Researcher: The target is Lysophospholipase L1 from Bacillaceae: MAYSYVVLGDSLSVGVGSSFFSPGFVQRYRRFAEKALDEQIYLLSFAQSGSKTEDVLLEIQKEFVANRVKEAEIVTVTAGGNDLIDAAREFLNGGNEKQLEKKLNNSIANMKKILENITNIKKHCHHPYIVRVLNLYNPFPNIPLADEGVRRFNRLLKGFSNGDTIIVADIYKIFKNNEGDFLSIDGVHPNDNGYERMAEKIHRLGYGGLETGMEEE

The starting binder is a nanobody: QVQLQESGGGLVQPGGSLRLSCAASGRDFEDDAMGWFRQAPGKGREFVASIFDGDTFQDYTDSVKGRFTISRDNAKNTMYLQMNNLKPEDTATYYCARSRNFFAFRILTGALHWGQGTQVTVSS

Where does it sit?

Modeller: Mainly on two helical stretches of the target, where hydrophobic Ile108, Leu115, Leu156 and Phe160 lie among charged Lys112, Glu116, Arg152 and Arg155. Numbering is sequential along each chain, without an antibody scheme. All structures and outcomes here are computed predictions, not measurements.

Researcher: Binder Arg100 grazes target Lys158 and Gly159, while Phe102 contacts target Lys112 and hydrogen-bonds to Gly159, backbone to backbone. Is Arg100→Ser/Phe102→Glu worth synthesizing for tighter binding?

Modeller: No, it probably binds worse, and no reliable pose emerges. A carboxylate may be a poor replacement for a ring beside the hydrophobic patch.

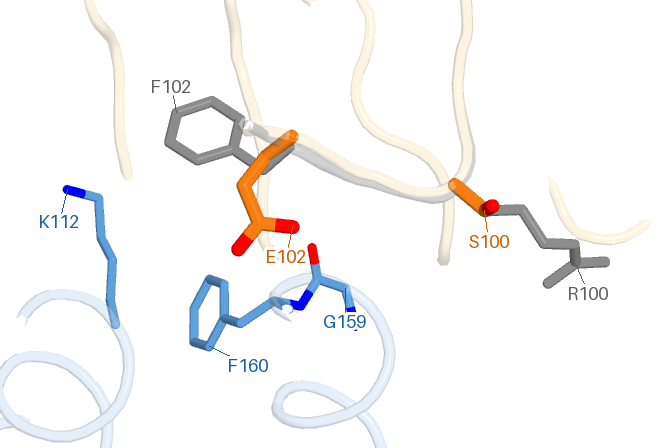
Arg100→Ser/Phe102→Glu overlaid on the parent's pose, with old side chains gray, new ones orange, and target Lys112, Gly159 and Phe160 blue. In every panel, a dashed line is a polar contact in that particular model; a bond that most other predictions lack is treated as absent in the text.

Researcher: In CDR2, Asp53 forms salt bridges with target Arg152 and Arg155, and Phe57 rests against target Ile108, Ala109, Lys112 and Phe160. How would Asp53→Val/Phe57→Arg compare?

Modeller: Predicted affinity is lower than the parent's, with placement uncertain. Removing an acid and adding a base probably suits this lysine- and arginine-lined surface badly.

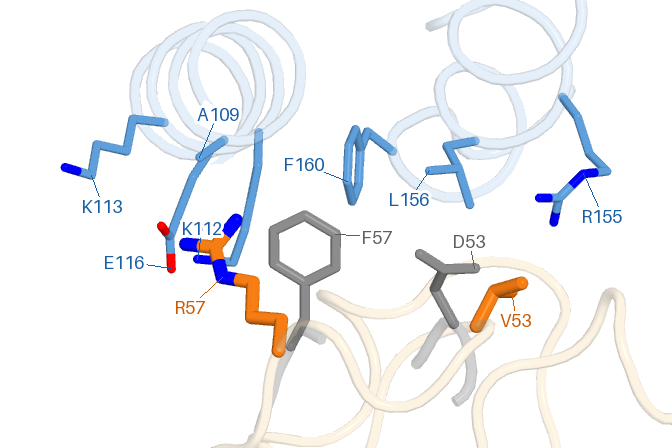
Asp53→Val/Phe57→Arg overlaid on the parent's pose, near target Lys112, Arg155 and Phe160.

Researcher: In CDR3, Ile107 touches target Glu116, Thr119, Asn120 and Lys123, and Leu108 also meets Thr119. Briefly, Ile107→Asn/Leu108→Tyr and binding?

Modeller: It is predicted to impair binding. The new contacts are unclear, but polar asparagine may cover that helix less well than isoleucine.

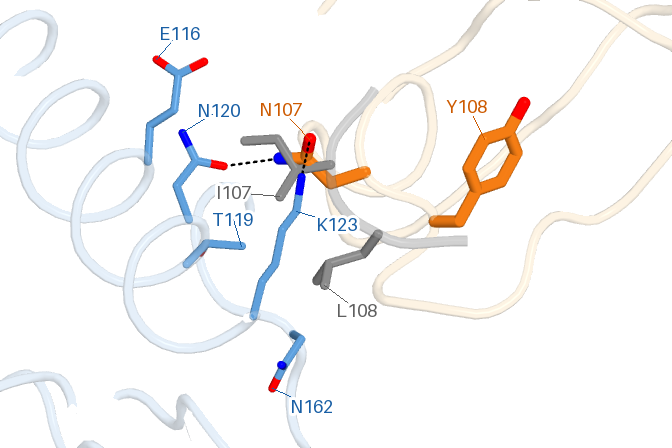
Ile107→Asn/Leu108→Tyr near target Glu116, Thr119, Asn120 and Lys123.

Researcher: Consider Asp53→Ile/Asn101→Thr, replacing the bridging aspartate and an asparagine lying against target Ser161 and Asn162. Does it raise, lower or preserve binding?

Modeller: It lowers predicted binding and leaves no dependable pose. Isoleucine cannot form salt bridges, a plausible cause, though the threonine may contribute.

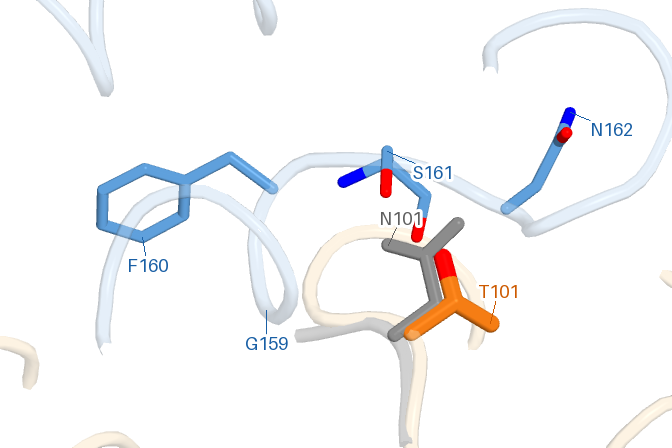
Asn101→Thr overlaid on the parent's pose, near target Ser161 and Asn162.

Researcher: Binder Phe52 covers target Leu156, Gly159 and Phe160, while Thr56 brushes target Arg152. How does Phe52→Pro/Thr56→Ile affect the bound state?

Modeller: The modelled complex is destabilised and its geometry uncertain. Proline removes an aromatic surface and may distort CDR2.

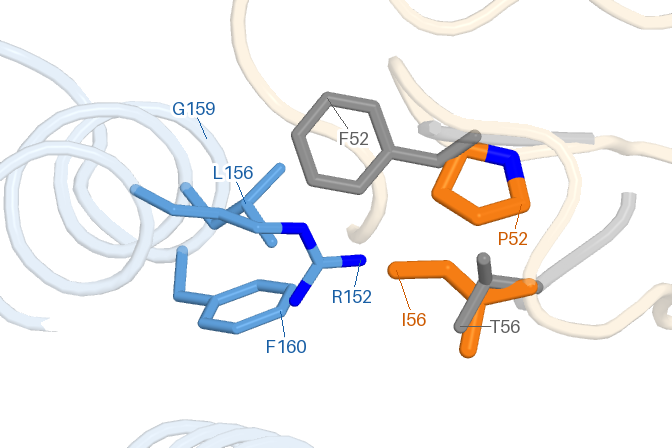
Phe52→Pro/Thr56→Ile overlaid on the parent's pose, near target Arg152, Leu156 and Phe160.

Researcher: Could Asp53→Phe/Leu108→Asn boost binding? It replaces the partners of the target's arginine pair and Thr119.

Modeller: No, it likely reduces binding, and the mutant cannot be placed reliably. Valine, isoleucine and phenylalanine at binder position 53 all accompany losses, suggesting that the charge matters, although none appears alone.

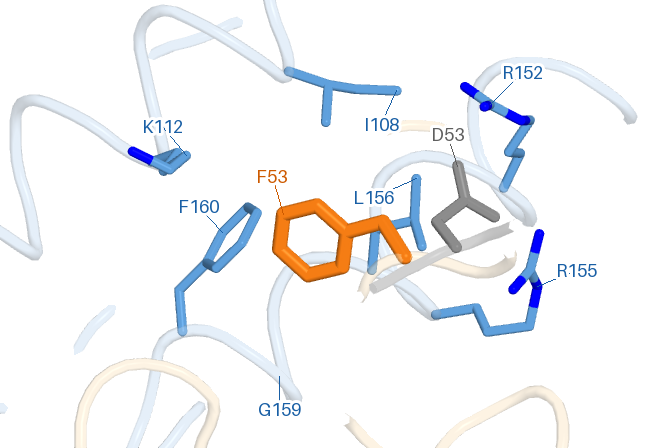
Asp53→Phe overlaid on the parent's pose, near target Arg152, Arg155 and Leu156.

Researcher: Binder Phe103 nestles among target Lys112, Leu115, Glu116, Thr119 and Phe160, and Ile107 shares Glu116 and Thr119. Is Phe103→Lys/Ile107→Ser worth making?

Modeller: No, it probably binds worse. Its contacts are unresolved, but two polar replacements presumably sacrifice hydrophobic packing.

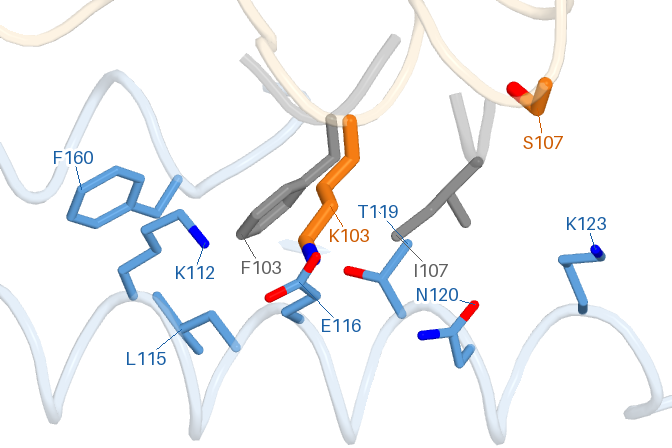
Phe103→Lys/Ile107→Ser overlaid on the parent's pose, near target Leu115, Thr119 and Phe160.

Researcher: Imagine Phe102→Tyr/Phe103→Leu, changing both CDR3 rings that touch target Lys112. How would affinity compare?

Modeller: Predicted affinity is far higher, and this mutant becomes the parent. Tyr102 keeps the backbone hydrogen bond and now lies against target Leu156, Gly159 and Phe160, while Leu103 meets target Glu116 and Phe160.

CDR2 contacts shift too. Phe52 trades target Leu156 and Gly159 for Lys112, Phe57 leaves that lysine and gains target Asn105, and binder Asp59 forms a salt bridge with the lysine. The smaller leucine may let both loops settle better, but neither substitution can be credited alone.

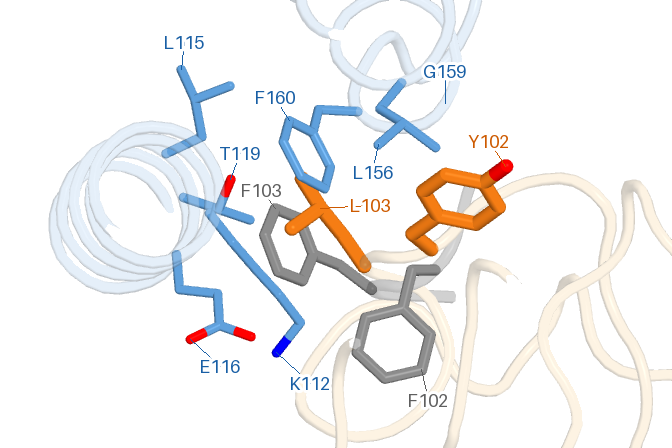
Phe102→Tyr/Phe103→Leu near target Lys112, Glu116, Leu156 and Phe160.

Researcher: Binder Phe57 now touches target Asn105, Ile108 and Leu156, while binder Gly110 has no lasting contact. What does Phe57→Ile/Gly110→Ala do?

Modeller: It severely impairs predicted binding, with no trustworthy pose. Isoleucine may be unable to span the two helices as the ring does.

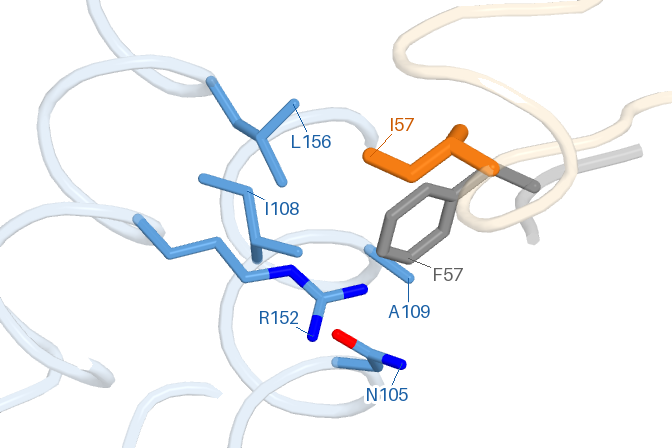
Phe57→Ile near target Asn105, Ile108 and Leu156.

Researcher: Consider Ile107→Val/Gly110→Ala, pairing that alanine with a trim of the side chain on target Glu116, Thr119 and Asn120. Does binding rise, fall or hold?

Modeller: It is predicted to rise, and both substitutions carry forward. Val107 keeps target Glu116 and Thr119 but drops Asn120. Binder Arg106 gains contact with Glu116 as Leu103 loses it, and Ala110 has no steady partner. These contacts don't clearly explain the gain.

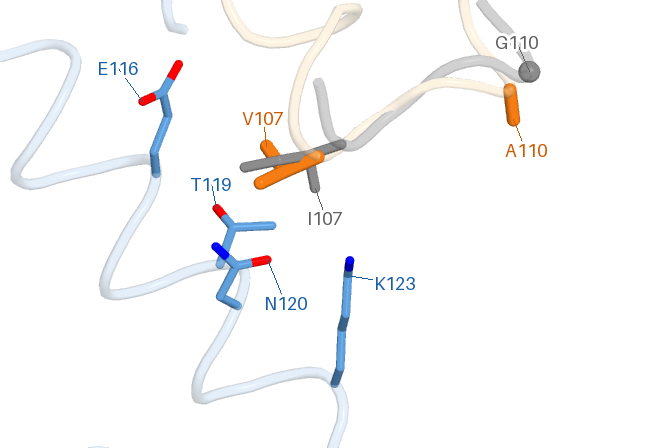
Ile107→Val/Gly110→Ala near target Glu116, Thr119 and Asn120.

Researcher: Binder Asp55 makes no steady contact, and Phe57 still spans target Ile108 and Leu156. What is the impact of Asp55→Gly/Phe57→Ile?

Modeller: The modelled bound state is greatly destabilised, with no settled arrangement. Losing the ring is again a suspect, though glycine may also loosen the loop.

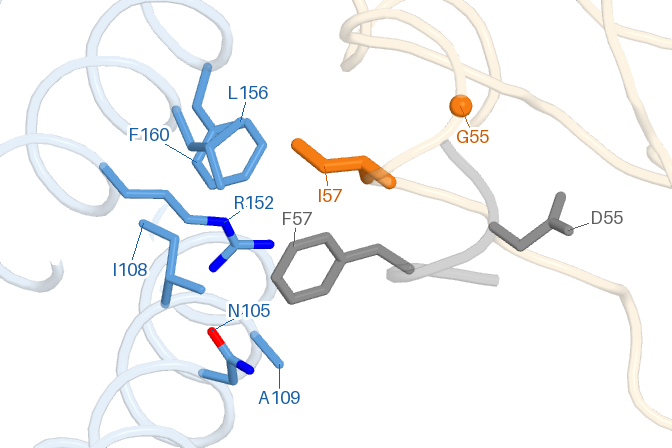
Asp55→Gly/Phe57→Ile near target Asn105, Ile108 and Leu156.

Researcher: Could Asp55→Gly/Thr56→Gly boost binding? The aspartate has no stable partner, and the threonine only skims target Asn105 and Arg152.

Modeller: No, binding is expected to drop sharply. Neither glycine holds a target contact, and so little direct contact is lost that it hardly explains the result. Consecutive glycines may make CDR2 too flexible to position Asp53 and Phe57.

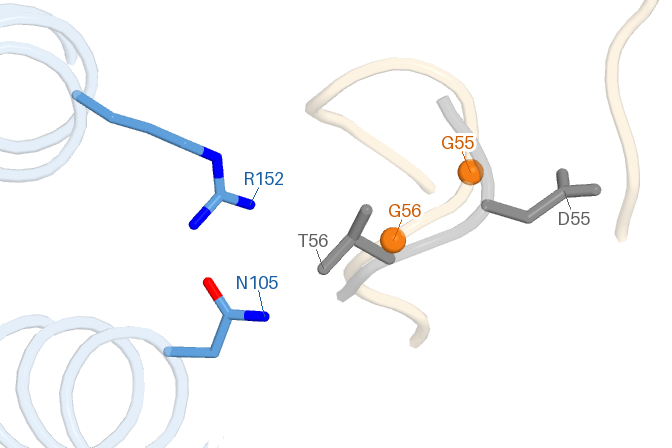
Asp55→Gly/Thr56→Gly near target Asn105 and Arg152.

Researcher: Is Phe57→Leu/Val107→His worth synthesizing? It replaces the helix-spanning ring and the valine on target Glu116 and Thr119.

Modeller: No, it probably binds far worse, and its pose is undetermined. Leucine lacks the ring's flat face, and histidine may fit poorly in valine's place.

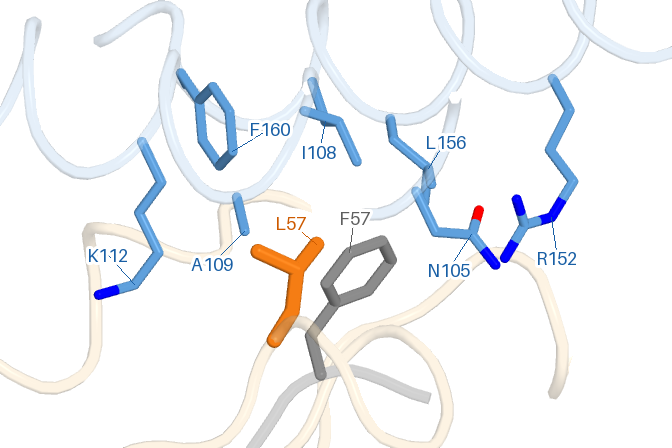
Phe57→Leu near target Asn105, Ile108 and Leu156.

Researcher: Binder Tyr102 covers target Leu156, Gly159 and Phe160, and Leu108 touches target Thr119. How would Tyr102→Val/Leu108→Tyr compare?

Modeller: Computed affinity is lower than the parent's. Val102 touches target Lys112 and Phe160 but loses Leu156 and the backbone bond to Gly159. Tyr108 hydrogen-bonds to target Thr119 and Asn162, and binder Asn101 to the backbone of target Ser161. Those new bonds apparently cannot repay the loss at position 102.

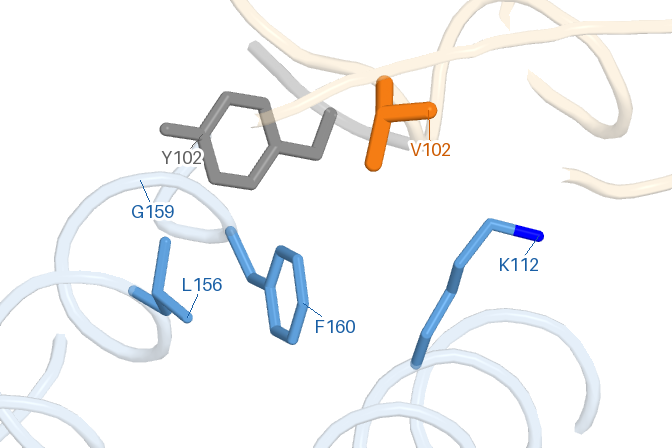
Tyr102→Val near target Lys112, Leu156, Gly159 and Phe160.

Researcher: Briefly, Asp53→Glu/Phe57→Leu? The aspartate bridges target Arg152 and Arg155, and the ring meets target Asn105, Ile108 and Leu156.

Modeller: It greatly impairs predicted binding. Glu53 keeps target Arg155 and Leu156 but loses the Arg152 bridge, and Leu57 touches only target Ala109. Binder Thr56 gains a hydrogen bond to Arg152, but binder Phe52 leaves target Phe160, and binder Arg106 approaches the like-charged target Lys112. Preserving charge and hydrophobicity seems insufficient when length and shape change.

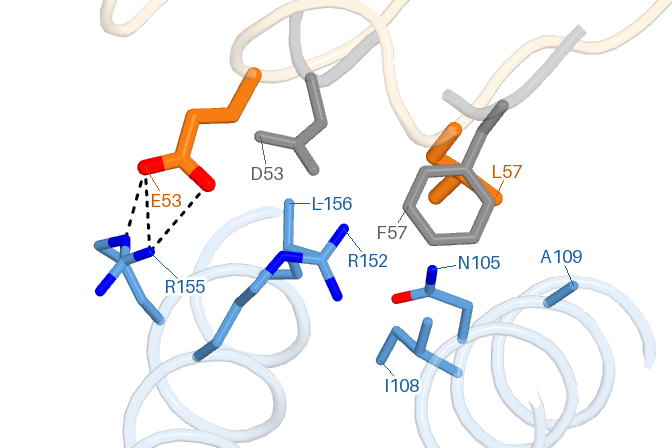
Asp53→Glu/Phe57→Leu near target Ala109, Arg152, Arg155 and Leu156.

Researcher: Which design is best overall?

Modeller: The one carrying Phe102→Tyr/Phe103→Leu/Ile107→Val/Gly110→Ala, predicted to bind far better than the start, with moderate confidence in its interface: QVQLQESGGGLVQPGGSLRLSCAASGRDFEDDAMGWFRQAPGKGREFVASIFDGDTFQDYTDSVKGRFTISRDNAKNTMYLQMNNLKPEDTATYYCARSRNYLAFRVLTAALHWGQGTQVTVSS

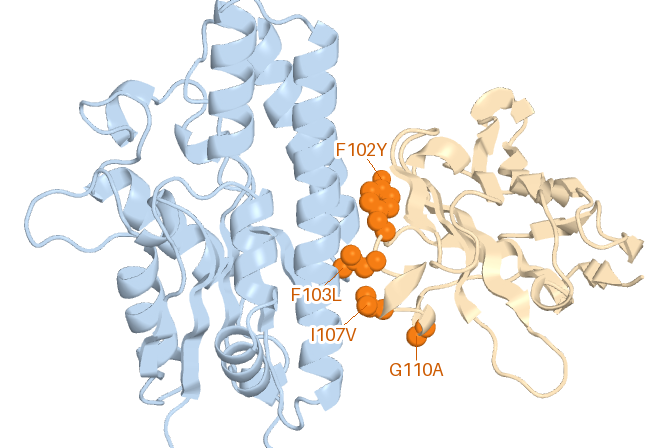
The final complex, with the target pale blue, the binder pale orange and side chains differing from the start as orange spheres.

Researcher: What does this target want from a binder?

Modeller: The predictions favor covering its hydrophobic patch with aromatic binder residues Phe52, Phe57 and Tyr102, the last also bonded to the backbone of target Gly159, plus Leu103 against target Lys112, Leu115 and Phe160. They favor aspartates facing the positive rim: binder Asp53 for target Arg152 and Arg155, and Asp59 for target Lys112. Aliphatic binder Val107 and Leu108 suit the area around target Thr119, with binder Arg106 against target Glu116.

Because the substitutions come in pairs, individual roles remain inferences. Still, the predictions argue against replacing Asp53 or Phe57, even conservatively, removing the ring at 52 or 102, making CDR3's hydrophobic contacts charged or small and polar, and putting glycines at both 55 and 56.